Q: The target is the core-binding domain of the tyrosine recombinase XerD from Proteus mirabilis.

Target sequence: EDNDVIIEQFLDSIWLEQGLSANTLSAYRLDLQALSQWLVTQKLNWLSVTTLDLHAFLATRLDEGYKATSAARLLSTLRRFFQYLY

Starting minibinder: NNPNEFFDLSKEQIEAMRQAGEAAIDRVENSDGPLTKKEYEAIKLGLLSGMIAAVLAKINEGPFDYEKDEEVAKAFEKYIKAYRKLKARYARSQ

Computed backbone of the complex, before any changes:
């Protein structure tokens, strides 16, 4: 629940800043929600996640057959998201 | 430990990751035979490093236009192709 609130706050901030389309925001939301769910399975949260954990998540997405375009978007989204948080 | 350190890398660090990715591609493309789990995981990590470096290098070139994510994905294509070959080769090694 707290993870979802933080995600929506971030998405609101970049919507105002950059005027992103609904489709783009939805894609970012899905990417962040996937990471949030993965963090829960690892007993982690946004405050405890480390660079090593992010590598593990990305490796998991690669194993699932994650497409190149989706990987680039995911990394761009995560960069913006963690800049927002920290 | 800070997640921002994942994205805030020096030009030298990005280049090292790019070189690790190229070496991993070379291992996939220019060697045959069975792979141990340790070898598979090492090559996979190298490919992942190269993919991450490609995104970071693109961002460092200037403003990153999210509507042009497909252009960055073309830079990924060689790593994704190599990963598929790696995965198939490891499956055959089982």
């Amino acid at each position: 629940e707290d993870n979802d609130v933080i995600i929506e706050q971030f998405l609101d901030s970049i919507w105002l800043e950059q005027g992103l389309s609904a489709n783009t925001l939805s894609a970012y939301r899905l990417d962040l929600q996937a990471l949030s769910q993965w963090l829960v399975t690892q007993k982690l949260n946004w405050l405890s996640v480390t660079t090593l954990d992010l590598h593990a998540f990305l490796a998991t997405r690669l194993d699932e057959g994650y497409k190149a375009t989706s990987a680039a978007r995911l990394l761009s989204t995560l960069r913006r998201f963690f800049q927002y948080l920290y | 430990n800070n997640p921002n350190e994942f994205f805030d890398l020096s030009k030298e660090q990005i280049e090292a990751m790019r070189q690790a990715g190229e070496a991993a591609i070379d291992r996939v493309e220019n060697s045959d035979g069975p792979l141990t789990k340790k070898e598979y995981e090492a090559i996979k990590l190298g490919l992942l490093s190269g993919m991450i470096a490609a995104v970071l290098a693109k961002i460092n070139e200037g403003p990153f236009d999210y509507e042009k994510d497909e252009e960055v994905a073309k830079a990924f294509e060689k790593y994704i192709k190599a990963y598929r070959k790696l995965k198939a080769r490891y499956a055959r090694s089982q």

A: All structures and binding effects here come from computation, not measurement.

Q: Consider N4I with F64I. Does the pair raise, lower, or preserve binding to the target?

A: It preserves predicted binding, so the start remains the running best. The binder's loop residue Asn4 rests against the target's Phe82 and hydrogen-bonds to its backbone. Isoleucine cannot make that side-chain bond and only grazes Phe82 and Tyr86. Binder position 64 has no stable contact either way. New contacts elsewhere may offset the losses.

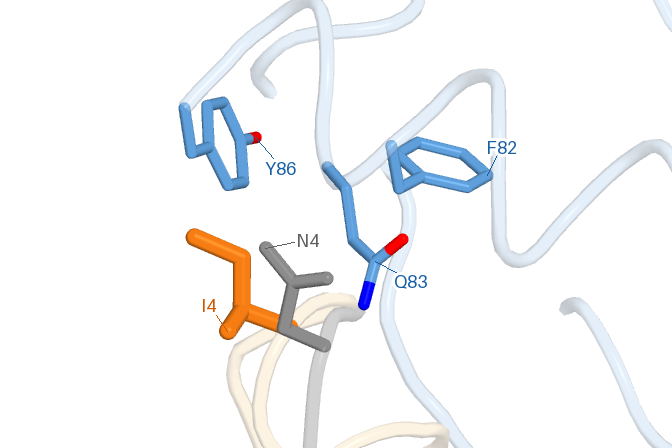
N4I beside target Phe82, Gln83 and Tyr86, with the old side chain gray, the new one orange and target residues blue. Here and below, any dashes link polar atoms that lie close in one sampled model; the text follows the consensus of the predictions, so the two can differ.

Q: Does E70T make the binder stick better?

A: No, predicted binding stays roughly where it was, and the edit is dropped. Neither glutamate nor threonine engages the target from this spot in helix 3.

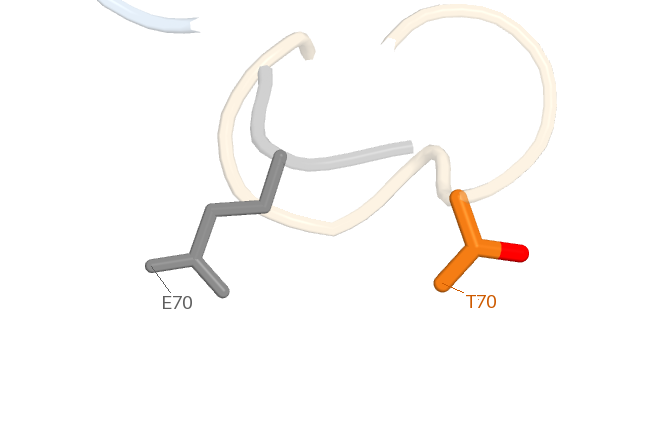
E70T, with the old binder laid onto the new pose and no target residue near enough to draw.

Q: Do E5Q, L45F and Y83E together strengthen or weaken the complex?

A: Neither, as modelled, so none is kept. In helix 2, Phe45 settles against the target's Leu52 and His55, where leucine only brushed His55. In helix 3, Glu83 gives up tyrosine's packing on target Leu62 and its hydrogen bond to Asp63, placing a negative charge near that aspartate. Gain and loss may cancel. Binder position 5 stays marginal.

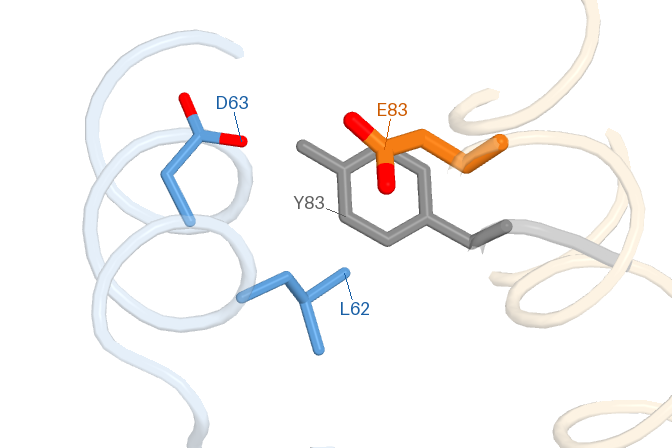
Y83E beside target Leu62 and Asp63.

Q: Assume E70R and F76R are introduced. Is binding predicted to drop?

A: Yes, it is predicted to drop, and the start stays ahead. The binder's Phe76, in helix 3, covers the target's Ala68, Ala71 and Ala72. A charged arginine probably suits that nonpolar patch poorly, but the variant has no reliable pose and the edits are not separated.

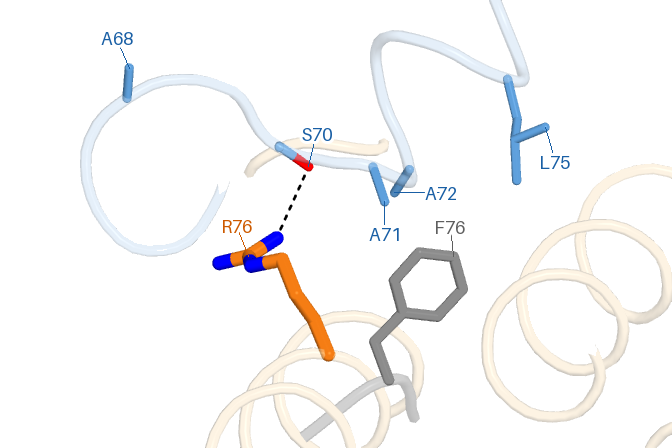
F76R beside target Ala68, Ser70, Ala71, Ala72 and Leu75.

Q: Classify the effect of F6H on affinity: enhancing, neutral, or detrimental?

A: Neutral in the prediction, so it is set aside. The binder's Phe6 lies against the target's Thr51, Leu54, His55, Leu58 and Leu75. Histidine packs around Thr50, Thr51 and Leu54, hydrogen-bonding to Thr51 and the backbone of Val49. Polar bonds seem to make up for lost hydrophobic contact.

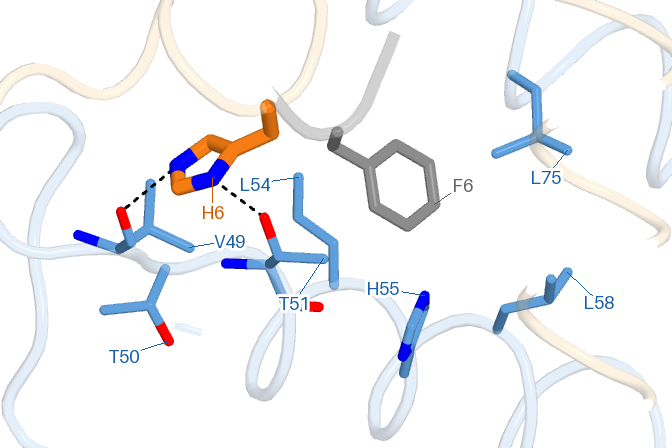
F6H among target Val49, Thr50, Thr51, Leu54, His55, Leu58 and Leu75.

Q: Consider F7S with L9A. Does this raise, lower, or preserve binding?

A: It raises predicted binding, and both edits enter the running best. The binder's Phe7 lay against the target's Leu75, Leu78 and Arg79. The pose now shifts, with Ser7 meeting Phe82 and Tyr86 instead, and binder Glu5 hydrogen-bonding to target Thr51 and His55. Position 9 holds no lasting contact before or after. Smaller side chains may let this loop settle better, though neither edit can take sole credit.

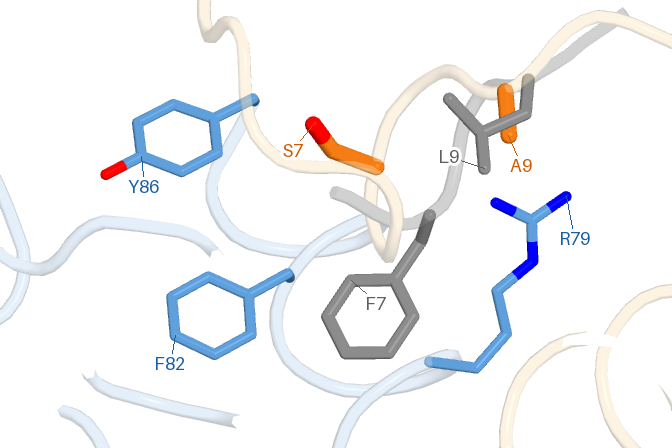
F7S and L9A near target Arg79, Phe82 and Tyr86, with the old binder laid onto the new pose.

Q: Does F76L make that design stick better?

A: Yes, it greatly improves predicted binding and joins the running best. Leucine keeps phenylalanine's contacts with the target's Ala68, Ala71 and Ala72 but no longer reaches Leu75. Binder Tyr66 and Ile80 gain contacts with target Thr69 and Lys67, respectively. A smaller hydrophobic side chain plausibly fits this alanine surface better and lets its neighbours close in.

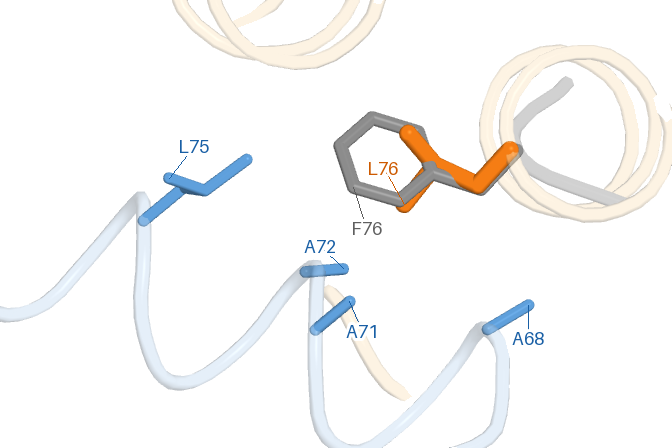
F76L against target Ala68, Ala71, Ala72 and Leu75.

Q: Do L45M and V55K strengthen or weaken the complex?

A: They weaken the modelled complex and are left out. Both sit in helix 2. Met45 keeps the target's His55 and adds Leu52, while Lys55 keeps Leu75 and adds a hydrogen bond to Ser76. However, binder Tyr66 leaves target Thr69, Ala72 and Arg73. That displacement, or a charge beside Leu75, may outweigh the gains.

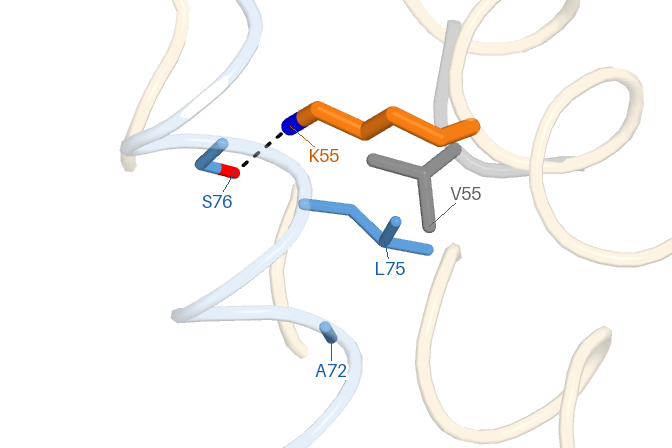
V55K beside target Ala72, Leu75 and Ser76.

Q: Assume S7W and M51V are introduced. Is binding predicted to drop?

A: Yes, it is predicted to drop sharply, so the running best stands. Trp7 trades serine's contacts for the target's Leu54, Leu75, Leu78 and Arg79, much where Phe7 sat, and binder Glu5 loses target Thr51. In helix 2, Val51 touches target Leu58 where methionine reached Leu62. A bulky ring rearranging the loop could be responsible, as could valine's shorter reach.

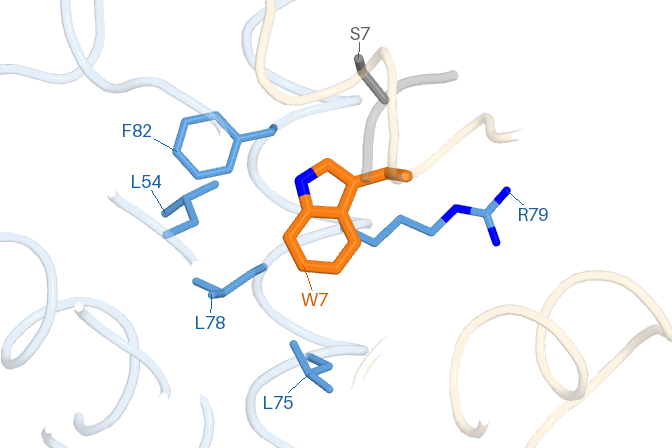
S7W among target Leu54, Leu75, Leu78, Arg79 and Phe82, with the old binder laid onto the new pose.

Q: How would you classify L48K: enhancing, neutral, or detrimental?

A: Strongly detrimental to predicted affinity, so it is discarded. The binder's Leu48, in helix 2, nestles against the target's His55 and Leu58. With lysine, the binder cannot be placed with confidence. The likely cost is burying a charge where a hydrophobic side chain fitted.

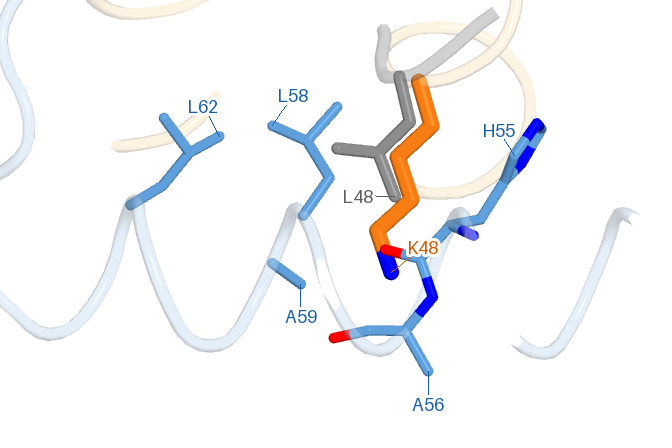
L48K near target His55, Ala56, Leu58, Ala59 and Leu62, with the variant laid onto the earlier pose.

Q: Consider N1D, V55L and A73S together. Do they raise, lower, or preserve binding?

A: They lower predicted binding greatly, and none carries forward. Local contacts explain little: Asp1 loses a faint touch on target Tyr86, Leu55 meets target Leu75 as valine did, and position 73 in helix 3 stays peripheral. The pose shifts and the binder's opening loop loses contacts with target Thr51, Leu54 and Tyr86, but which edit causes this is unclear.

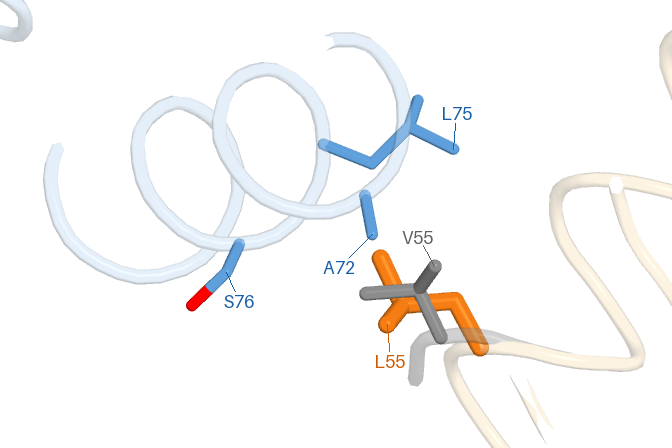
V55L beside target Ala72, Leu75 and Ser76.

Q: Would N2Y, E5H and L76K make the binder stick better?

A: No, they make predicted binding much worse, and the running best is unchanged. No dependable pose emerges. The binder's Asn2 only skimmed the target, but Glu5 hydrogen-bonded to target Thr51 and His55, and Leu76 covered the alanine patch. Lysine there echoes the earlier arginine, suggesting that charge is unwelcome, though both came with other edits.

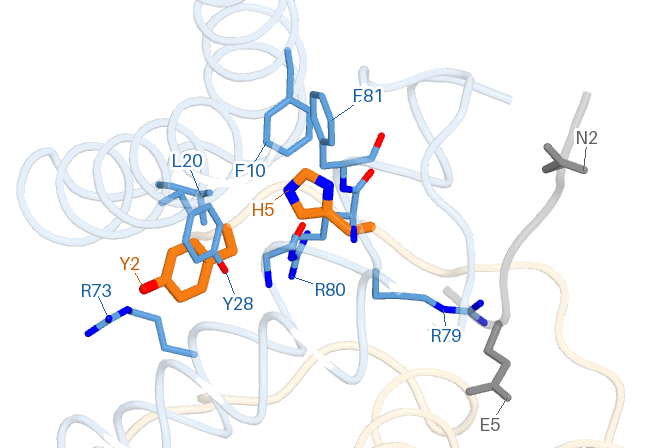
E5H and N2Y, with the variant laid onto the earlier pose and target residues including Tyr28, Arg73, Arg79 and Arg80.

Q: Do A9G and L76F strengthen or weaken the complex?

A: They weaken it greatly in the prediction and are not kept. Phe76 covers the same alanines and regains target Leu75, while binder Tyr66 loses target Thr69 and Ala72. Position 9 just brushes target Arg79 either way. Glycine may loosen the loop, but the round with F76L alone points to phenylalanine as the main cost.

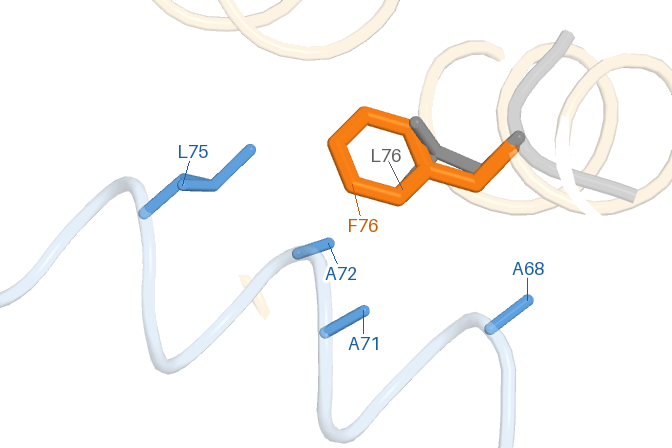
L76F against target Ala68, Ala71, Ala72 and Leu75.

Q: Assume F6P, S7L and A73L are introduced. Is binding predicted to drop?

A: No, it is predicted to rise, and all three join the running best. Leu7 takes over Phe6's packing on the target's Leu54, Leu78 and Arg79, with its backbone hydrogen-bonding to Thr51 and Arg79. Pro6 takes Ser7's place on target Phe82 and Tyr86 and also meets Val49. Binder Glu5 gains a salt bridge to Arg79, and Leu73 sits on target Ala68 and Thr69, where alanine hardly reached. Better hydrophobic fit in either region could explain the gain.

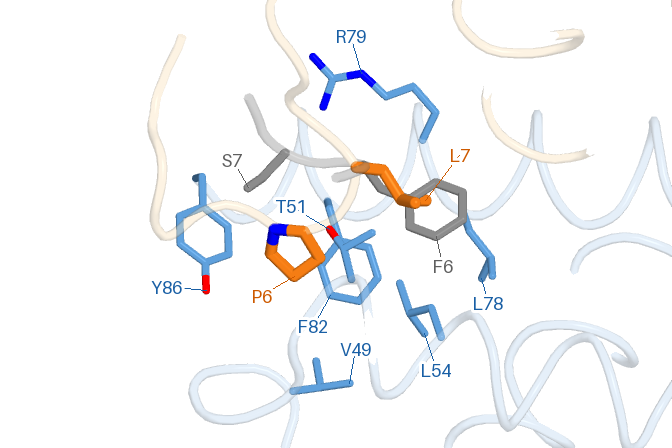
F6P and S7L among target Val49, Thr51, Leu54, Leu78, Arg79, Phe82 and Tyr86, with the old binder laid onto the new pose.

Q: Classify N2D, L56F and K68N together: enhancing, neutral, or detrimental?

A: Detrimental to computed affinity, so they are dropped. In helix 2, Phe56 keeps leucine's contact with target Arg79 and adds Leu75, while the binder's Asp2 and Asn68 have no firm contact. The opening loop gains backbone bonds to target Thr51 and Leu52, but its Glu5 loses the salt bridge and its packing on Phe82 and Tyr86. That appears to be a poor trade.

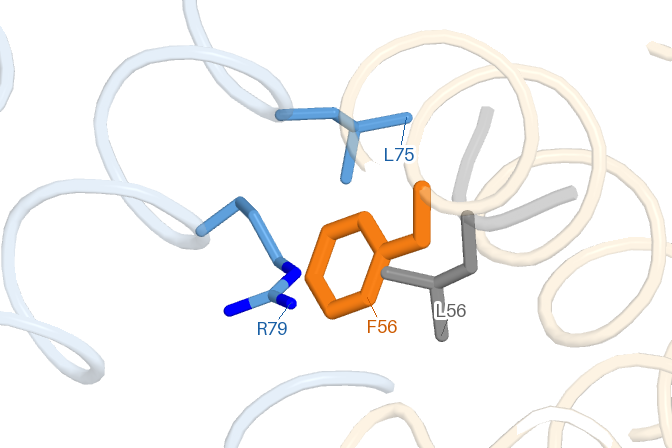
L56F beside target Leu75 and Arg79.

Q: Consider P6E with I52L. Does this raise, lower, or preserve binding?

A: It lowers predicted binding, and the running best holds. Glu6 leaves proline's site on the target's Val49, Phe82 and Tyr86 for Thr51 and His55, hydrogen-bonding to the histidine. Binder Glu5 again loses its salt bridge. In helix 2, Leu52 keeps target Leu75 but loses His55. Proline's rigidity may have held the loop in place, though I52L could share the blame.

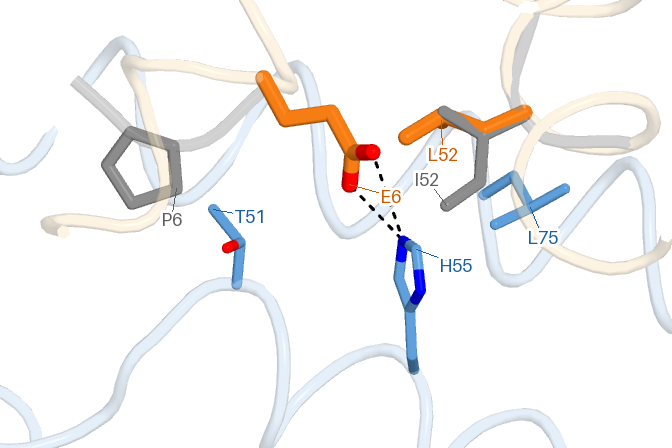
P6E and I52L near target Thr51, His55 and Leu75, with the old binder laid onto the new pose.

Q: Which design is best overall?

A: The one carrying F6P, F7L, L9A, A73L and F76L relative to the start. It is predicted to bind far better, with a confidently modelled interface.

Its sequence: NNPNEPLDASKEQIEAMRQAGEAAIDRVENSDGPLTKKEYEAIKLGLLSGMIAAVLAKINEGPFDYEKDEEVLKALEKYIKAYRKLKARYARSQ

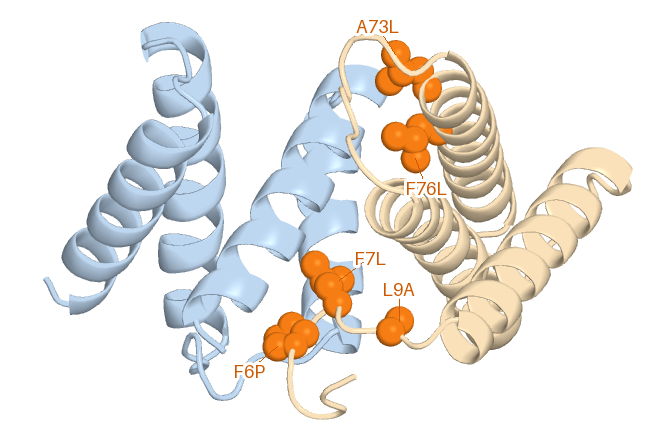
The whole final complex, with the target pale blue, the binder pale orange and side chains that differ from the start as orange spheres.

Q: What does this target want from a binder?

A: The predictions favor a hydrophobic face with polar partners at its edges. On binder helix 2, Leu48, Met51, Ile52 and Val55 cover the target's His55, Leu58, Leu62 and Leu75. On helix 3, Leu76 suits the target's Ala68, Ala71 and Ala72 much better than phenylalanine does, with Leu73 and Ile80 alongside.

In the opening loop, the favored arrangement puts Pro6 on the target's Phe82 and Tyr86 and Leu7 on its Leu54 and Leu78, though that evidence comes from combined edits. The binder's acidic Glu5 and Asp8 pair with target Arg79, while its Tyr83 and Lys87 engage target Asp63.

The predictions argue most directly against lysine at binder position 48 and phenylalanine at 76. More tentatively, they disfavor positive charge at 55 or 76, large aromatic rings at 7, and changes that pull Glu5 away from the target's Arg79.